Q: What surface of the target does the binder cover?

A: The target is C-type lectin domain family 2 member D-like from Durocryptodira, possibly just one domain of it. The binder, a nanobody, covers a patch of loops and strands where an exposed tryptophan, histidine and leucine lie among charged side chains. All structures and rankings here are computed predictions, not measurements.

Q: These are the starting sequences, numbered sequentially along each chain, without an antibody scheme.

Target: VALKLGFDPPRSPAVPWCPDGWVGYLGKCYYFSEAEGNWTFSQSNCSSFGASLATIDTLPEKAFMLRYKGLSEHWIGLRREEGEPWRWVNGAEFNNLFEIRANGNCAYLNDKAVGSSWCHTLRNWICAQRDAYTKD

Binder: QVQLQESGGGLVQPGGSLRLSCAASGSISSIASMGWYRQDPGKGRELVALINSRGTTLYAGSVKGRFTISRDNAKNTVYLEMSSLKPEDTAVYYCNAEVRIGRFSDEQFWGQGTQVTVSS

Folding the sequences together gives this model.
């Protein structure tokens, strides 16, 4: 058996199930890219997996993402048009859950907090989707 | 506090080649990436190519396979090798440098632009 250890995930409803290479946290699966891209490329990459750039619903979720991503800056699914309110990729308006630093139009995580910058900057990125147990 | 000097633009026939150069000076140790954008009169600037200090590149789809970006870190210079040029590549090409000025602060610096014209 090559590197495929070959088994469908457990069908137990108590265990979050995520694809290989993704990390589960509280009903969602996250992918922390090793590659870099601009914001739009990053979102397109996430969409090719049926996911999106990560949204953040709670402060514990933000803390998890900051811890797991390590030191590299990672795009998240939060952007704005110049002069407009911040919006998540799912369409929801940003509810000021956390401060977004600087004056850019695309948001990212640095080692401690959320920044913003020009959307063409090359960064790692985080995709997220609901895990297989909670999808319907 | 970063100055960008472009060169290499001009008039070429379709199918021709040009090499653009952009040299950075000033506070160059803080440059995170450099690249090229282009603009038709009355329109916004469009990405052509980017390269960061680790050598990661990104190209616009319209130029991929025809244009090559490279960076000489010792000279703080970015190059754009343009081949198989088409009339639609006619534009003013601007060099860009992205500079980290604080933990969360980035600043974009732009050259003056160099005209590329592709016509018979």
């Amino acid at each position: 058996v090559a590197l495929k250890l070959g088994f469908d995930p457990p069908r137990s409803p108590a265990v979050p199930w995520c694809p290989d290479g993704w990390v589960g946290y509280l009903g969602k699966c996250y992918y922390f890219s090793e590659a870099e891209g601009n914001w739009t490329f990053s979102q397109s990459n996430c969409s090719s997996f049926g996911a999106s750039l990560a949204t953040i619903d709670t402060l514990p979720e933000k803390a998890f993402m900051l811890r797991y991503k390590g030191l590299s800056e990672h795009w998240i699914g939060l952007r704005r048009e110049e002069g407009e309110p911040w919006r998540w990729v799912n369409g929801a308006e940003f509810n000021n859950l956390f401060e977004i630093r600087a004056n850019g139009n695309c948001a990212y995580l640095n080692d401690k907090a959320v920044g913003s910058s020009w959307c063409h900057t090359l960064r790692n990125w985080i995709c997220a989707q609901r895990d297989a147990y909670t999808k319907d | 506090q970063v100055q960008l000097q472009e060169s290499g633009g001009g008039l070429v026939q379709p199918g021709g080649s040009l090499r653009l150069s952009c040299a950075a000076s000033g506070s160059i140790s803080s440059i995170a990436s450099m690249g090229w954008y282009r603009q038709d009169p009355g329109k916004g600037r469009e990405l052509v190519a980017l390269i960061n200090s680790r050598g990661t590149t990104l190209y616009a789809g319209s130029v991929k396979g025809r244009f090559t970006i490279s960076r000489d870190n010792a000279k703080n210079t970015v190059y754009l090798e343009m081949s198989s040029l088409k009339p639609e590549d006619t534009a003013v090409y601007y060099c860009n440098a992205e500079v980290r000025i604080g933990r969360f602060s980035d600043e974009q610096f732009w050259g003056q632009g160099t005209q590329v014209t592709v016509s018979s």

What does R to Y at position 54 of the binder do?

A: R54, in CDR2, forms a salt bridge with target E36. The variant ranks far worse than the start, which remains the baseline, the best design so far. No reliable pose emerges, but losing the positive charge beside E36 is the likely cause.

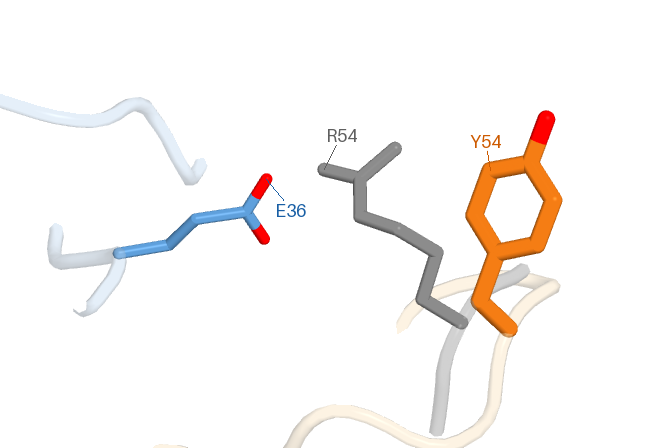
R to Y at position 54 near target E36, with the old side chain gray, the new one orange and target residues blue. The close-ups each come from a single predicted structure, whose polar contacts are dashed; the discussion ignores those that don't recur across predictions.

Q: What about L to I at position 50, R to S at position 54 and F to L at position 104?

A: L50 in CDR2 rests against target H120 and L122, R54 pairs with target E36, and F104 in CDR3 lies on target R101, N110 and G115. This step ranks far worse, and the binder cannot be placed with confidence. Removing R54 again may be enough to explain it.

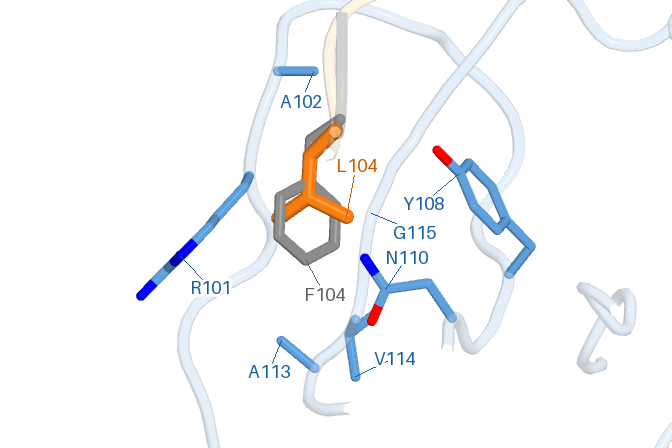
F to L at position 104, with target residues including R101, N110 and G115.

Q: And N to D at position 52, L to Q at position 58 and D to T at position 106?

A: In CDR2, N52 hydrogen-bonds to target E36 and touches target L122, while L58 contacts target N38 and L122. D106 in CDR3 makes a salt bridge with target R123. Together the substitutions rank far worse, leaving no dependable pose. Repulsion between the new D52 and target E36 is one plausible contributor.

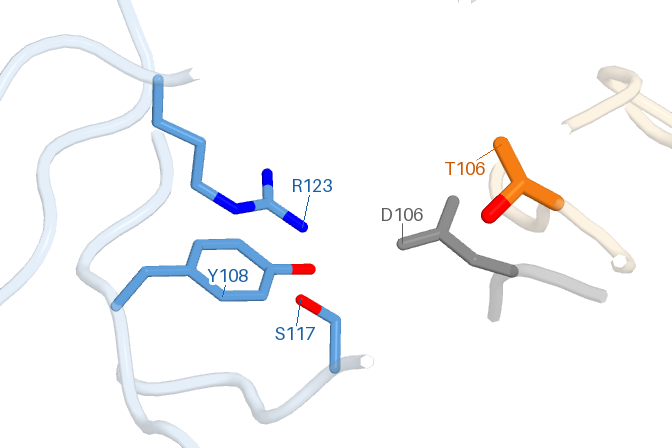
D to T at position 106, overlaid on the earlier pose, with target Y108, S117 and R123.

Q: How does D to Y at position 106 fare alone?

A: It replaces that same partner of target R123, and the ranking hardly moves, so the baseline stays. Y106 hydrogen-bonds to target E73, and the binder's F104 backbone gains a hydrogen bond to target Y108. These may offset the lost salt bridge.

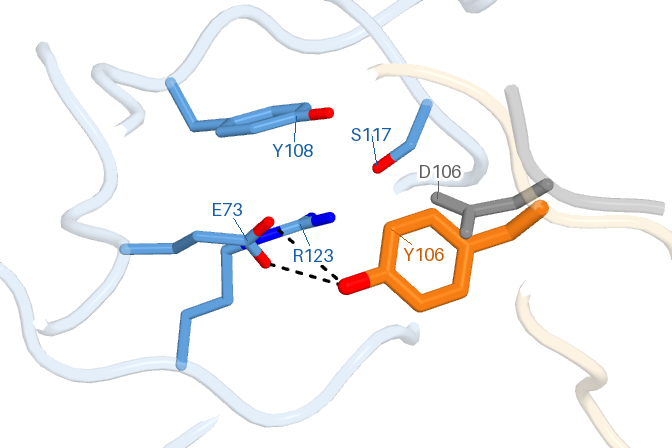
D to Y at position 106, with target E73, Y108, S117 and R123.

Q: What comes of L to Y at position 50, N to K at position 52 and F to H at position 104?

A: L50 covers target H120 and L122, N52 bonds to target E36, and F104 meets the patch around target R101. The result ranks far worse. There is no trustworthy pose to inspect, though two bulkier CDR2 side chains could crowd the surface near target L122.

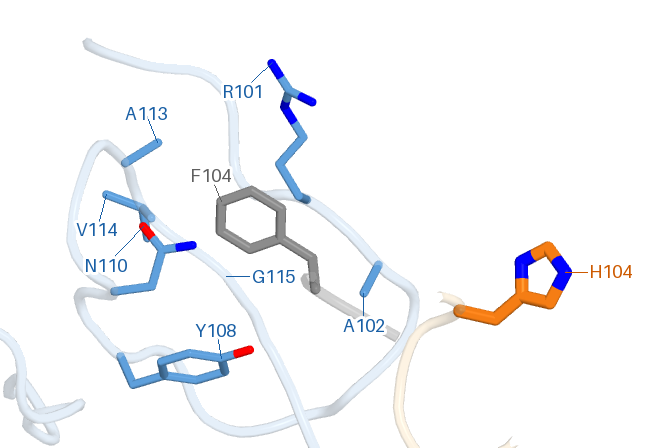
F to H at position 104, overlaid on the earlier pose, near target R101, N110 and G115.

Q: What about I to T at position 28, R to P at position 103 and Q to H at position 108?

A: I28 in CDR1 has no consistent target contact. In CDR3, R103 forms a salt bridge with target D111, and Q108 leans on target W118. This step ranks better and becomes the baseline. T28 still makes no steady contact, P103 only grazes target E73, Y108 and N110, and H108 stays on target W118. Proline may stiffen the loop, or the histidine ring may suit the tryptophan, but neither effect is isolated.

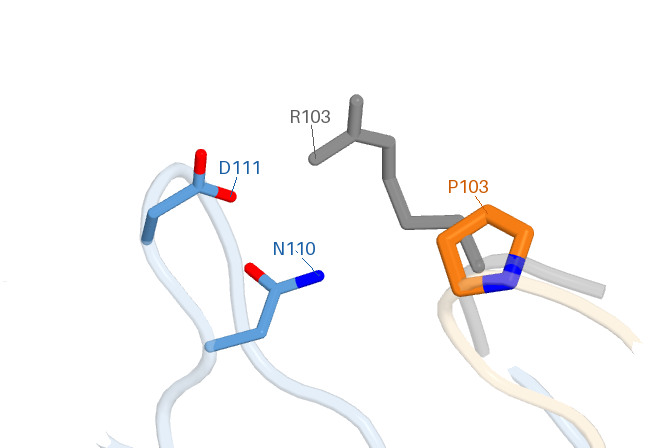
R to P at position 103, with target N110 and D111.

Q: From there, what follows from T to K at position 56, F to Q at position 104 and H to L at position 108?

A: T56 in CDR2 hydrogen-bonds to target E36, F104 spans target R101, N110 and A113 through G115, and H108 sits on target W118. The combination ranks far worse, with no convincing pose. Giving up a short hydrogen-bonding side chain and two rings at once may cost too much.

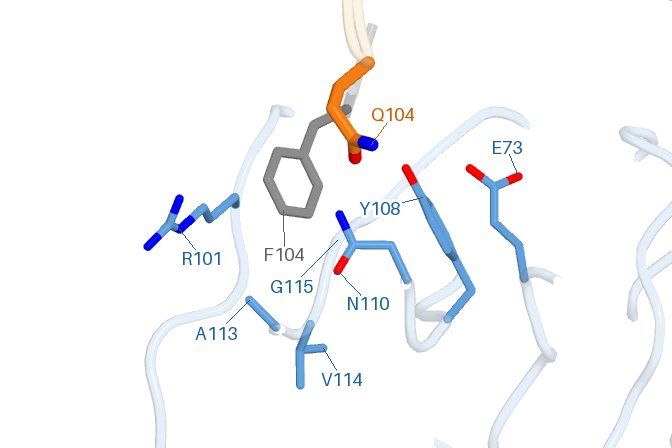
F to Q at position 104, overlaid on the earlier pose, near target R101, N110 and V114.

Q: And N to T at position 52, R to N at position 100 and F to Y at position 104?

A: N52 bonds to target E36, and F104 covers the same patch as before. R100 in CDR3 pairs with target E73 but lies near the positive target R123. The variant ranks about level and is not kept. T52 preserves the hydrogen bond to target E36, N100 makes one to target E73, and Y104 has no steady contact.

The pose also shifts. Binder Y37 and R54 gain hydrogen bonds to target H120 and N124 respectively, while binder E98 loses its bond to target T121 and L58 leaves target N38. Gains and losses may roughly cancel.

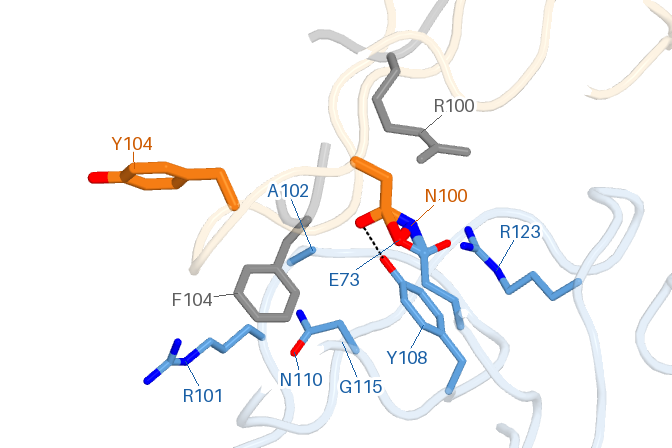
F to Y at position 104 and R to N at position 100, near target E73, R101, N110 and R123.

Q: What does L to Q at position 50 do?

A: L50 makes nonpolar contact with target H120 and L122. Glutamine ranks better and is carried forward. Q50 still touches target L122 and adds hydrogen bonds to target N38 and the H120 backbone, although binder L47 loses contact with that histidine. The site probably suits a side chain that both packs and reaches polar groups.

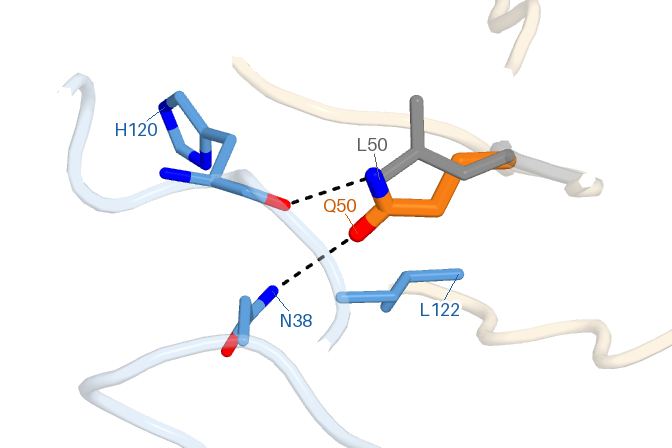
L to Q at position 50, with target N38, H120 and L122.

Q: How about L to S at position 58, F to Y at position 104 and H to F at position 108?

A: L58 now touches target N38, F41 and L122, F104 meets target R101, N110 and G115, and H108 rests on target W118. This ranks worse, so the baseline holds. S58 reaches only target L122, Y104 contacts target R101, N110 and A113, and F108 stays on the tryptophan. Binder L47 regains target H120 as binder Y37 leaves it, Q50 loses its bond to target N38, and N52 slips off target L122. A looser CDR2 fit is possible, but no single substitution can be blamed.

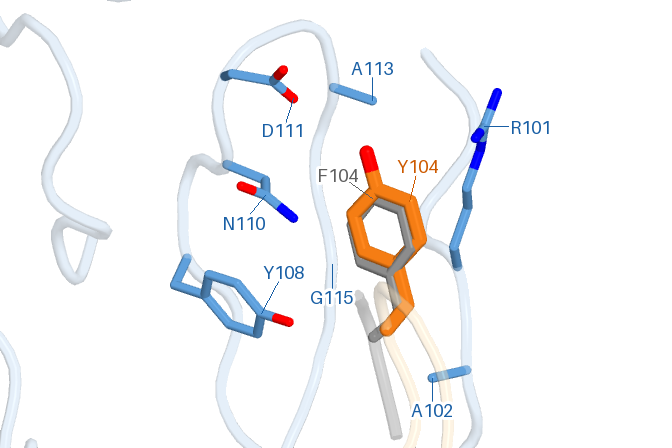
F to Y at position 104, near target R101, N110, A113 and G115.

Q: What about S to T at position 53, L to A at position 58 and N to I at position 96?

A: S53 in CDR2 makes no lasting contact, L58 touches target N38, F41 and L122, and N96 in CDR3 lies against target W118. The step ranks better, giving a new baseline. T53 remains out of steady contact, while A58 and I96 merely brush target L122 and W118 respectively.

Binder L47 now meets target W118 and H120, and binder E98 also reaches that tryptophan. Meanwhile Q50 loses its bond to target N38, and framework Y37 and W110 lose target H120 and W118 respectively. The binder may settle more favorably, but the contacts do not clearly explain the gain.

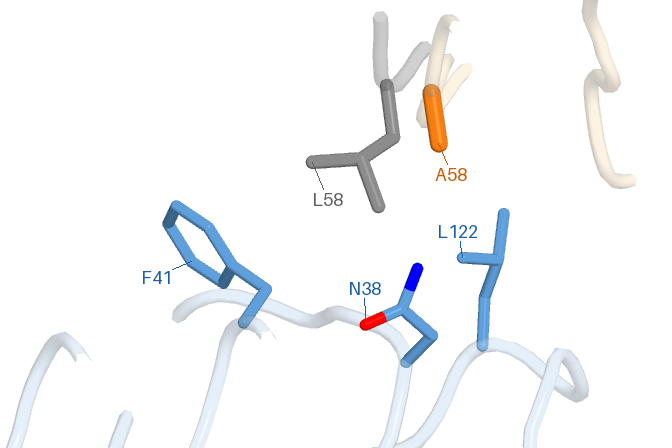
L to A at position 58, with target N38, F41 and L122.

Q: And R to N at position 54, E to W at position 98 and F to N at position 104?

A: R54 pairs with target E36, E98 touches target W118 and hydrogen-bonds to target T121, and F104 covers the patch around target R101. The variant ranks far worse, and its placement is uncertain. The missing arginine is again a suspect, and the bulky W98 may not fit.

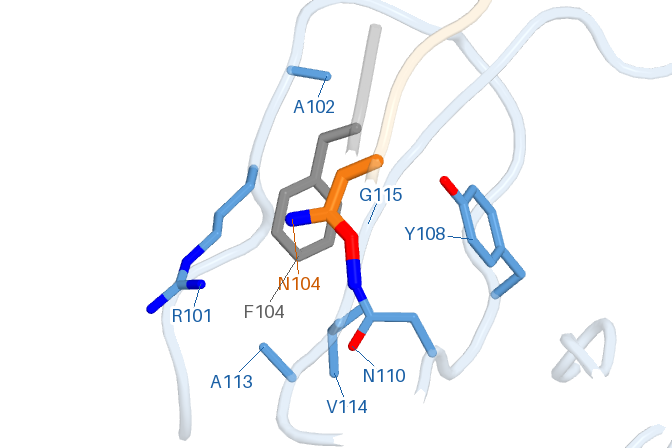
F to N at position 104, near target R101, N110 and A113 through G115.

Q: What happens with N to E at position 52, R to S at position 100 and P to S at position 103?

A: N52 bonds to target E36, R100 pairs with target E73, and P103 skims target E73, Y108 and N110. A far worse ranking results, without a reliable pose. As with aspartate earlier, an acid at position 52 may repel target E36, though the serines could contribute.

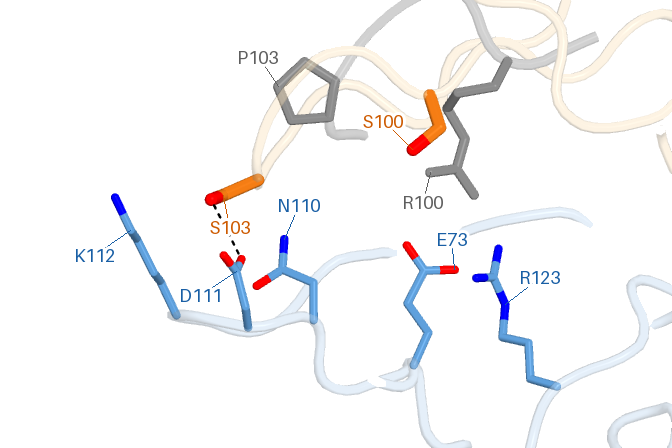
P to S at position 103 and R to S at position 100, near target E73, N110, D111 and R123.

Q: What about N to D at position 52, T to S at position 56 and E to Q at position 98?

A: N52 and T56 both hydrogen-bond to target E36 and touch target L122, while E98 engages target W118 and T121. Despite the small changes in shape, this ranks far worse and yields no clear pose. Negative charge beside target E36 is again a plausible reason, though it is not isolated.

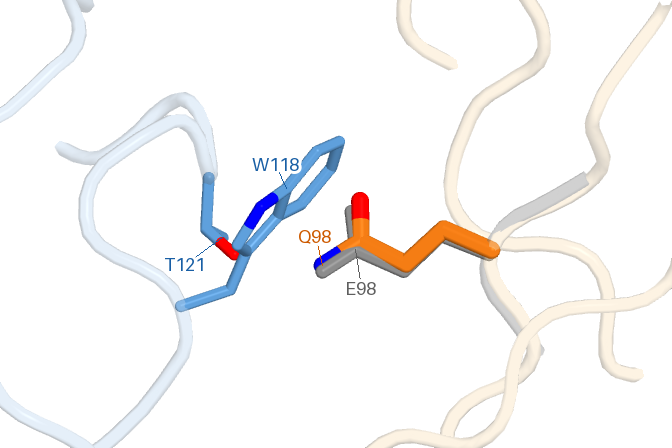
E to Q at position 98, overlaid on the earlier pose, with target W118 and T121.

Q: How does P to Y at position 103 fare?

A: P103 has only glancing contact with target E73, Y108 and N110. Tyrosine ranks about the same, so proline stays. Y103 lies against target N110 and hydrogen-bonds to both it and target D111. Contacts here may add little, or may just balance the loss of proline's rigidity.

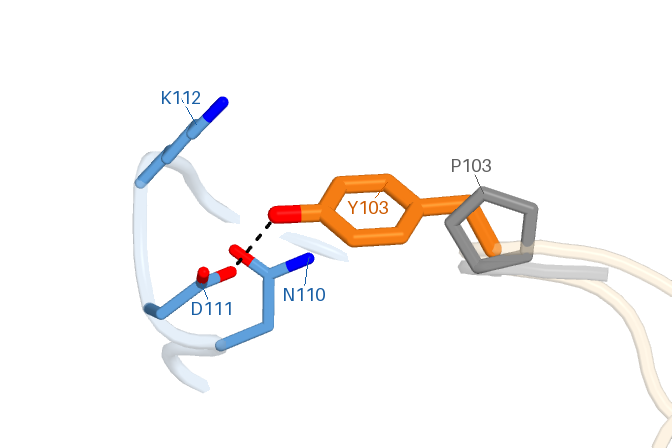
P to Y at position 103, with target N110, D111 and K112.

Q: Which design is best overall?

A: It is the baseline set in the eleventh step, carrying T28, Q50, T53, A58, I96, P103 and H108. It ranks far better than the start, and its interface is predicted with confidence.

Final binder: QVQLQESGGGLVQPGGSLRLSCAASGSTSSIASMGWYRQDPGKGRELVAQINTRGTTAYAGSVKGRFTISRDNAKNTVYLEMSSLKPEDTAVYYCIAEVRIGPFSDEHFWGQGTQVTVSS

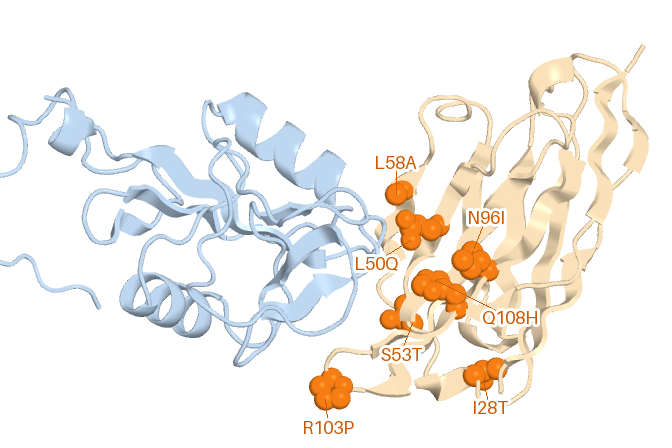
The whole final complex, with the target pale blue, the binder pale orange and side chains that differ from the start as orange spheres.

Q: What does this target want from a binder?

A: The predictions favor a positive charge and hydrogen-bond donors around target E36, supplied by binder R54, N52 and T56. The case for R54 is clearest, since replacing it alone ranks far worse. Position 52 appears to suit a small, neutral polar residue, because every combination with a charge there ranks far worse, even with lysine. At position 50, beside target L122, glutamine is favored over leucine, and position 58 need not be large.

Target W118 is covered by binder Y37, L47, E98 and H108, a mix of rings and carbon chains. E98 also hydrogen-bonds to target T121, and binder R100 pairs with target E73. Phenylalanine is the safest choice at position 104, against target R101, N110 and A113 through G115, although it never changes alone and one tyrosine variant holds level. The starting salt bridges from binder positions 103 and 106 appear dispensable.

The predictions thus argue against removing R54, placing a charge at position 52, or assuming that added contacts alone improve a design.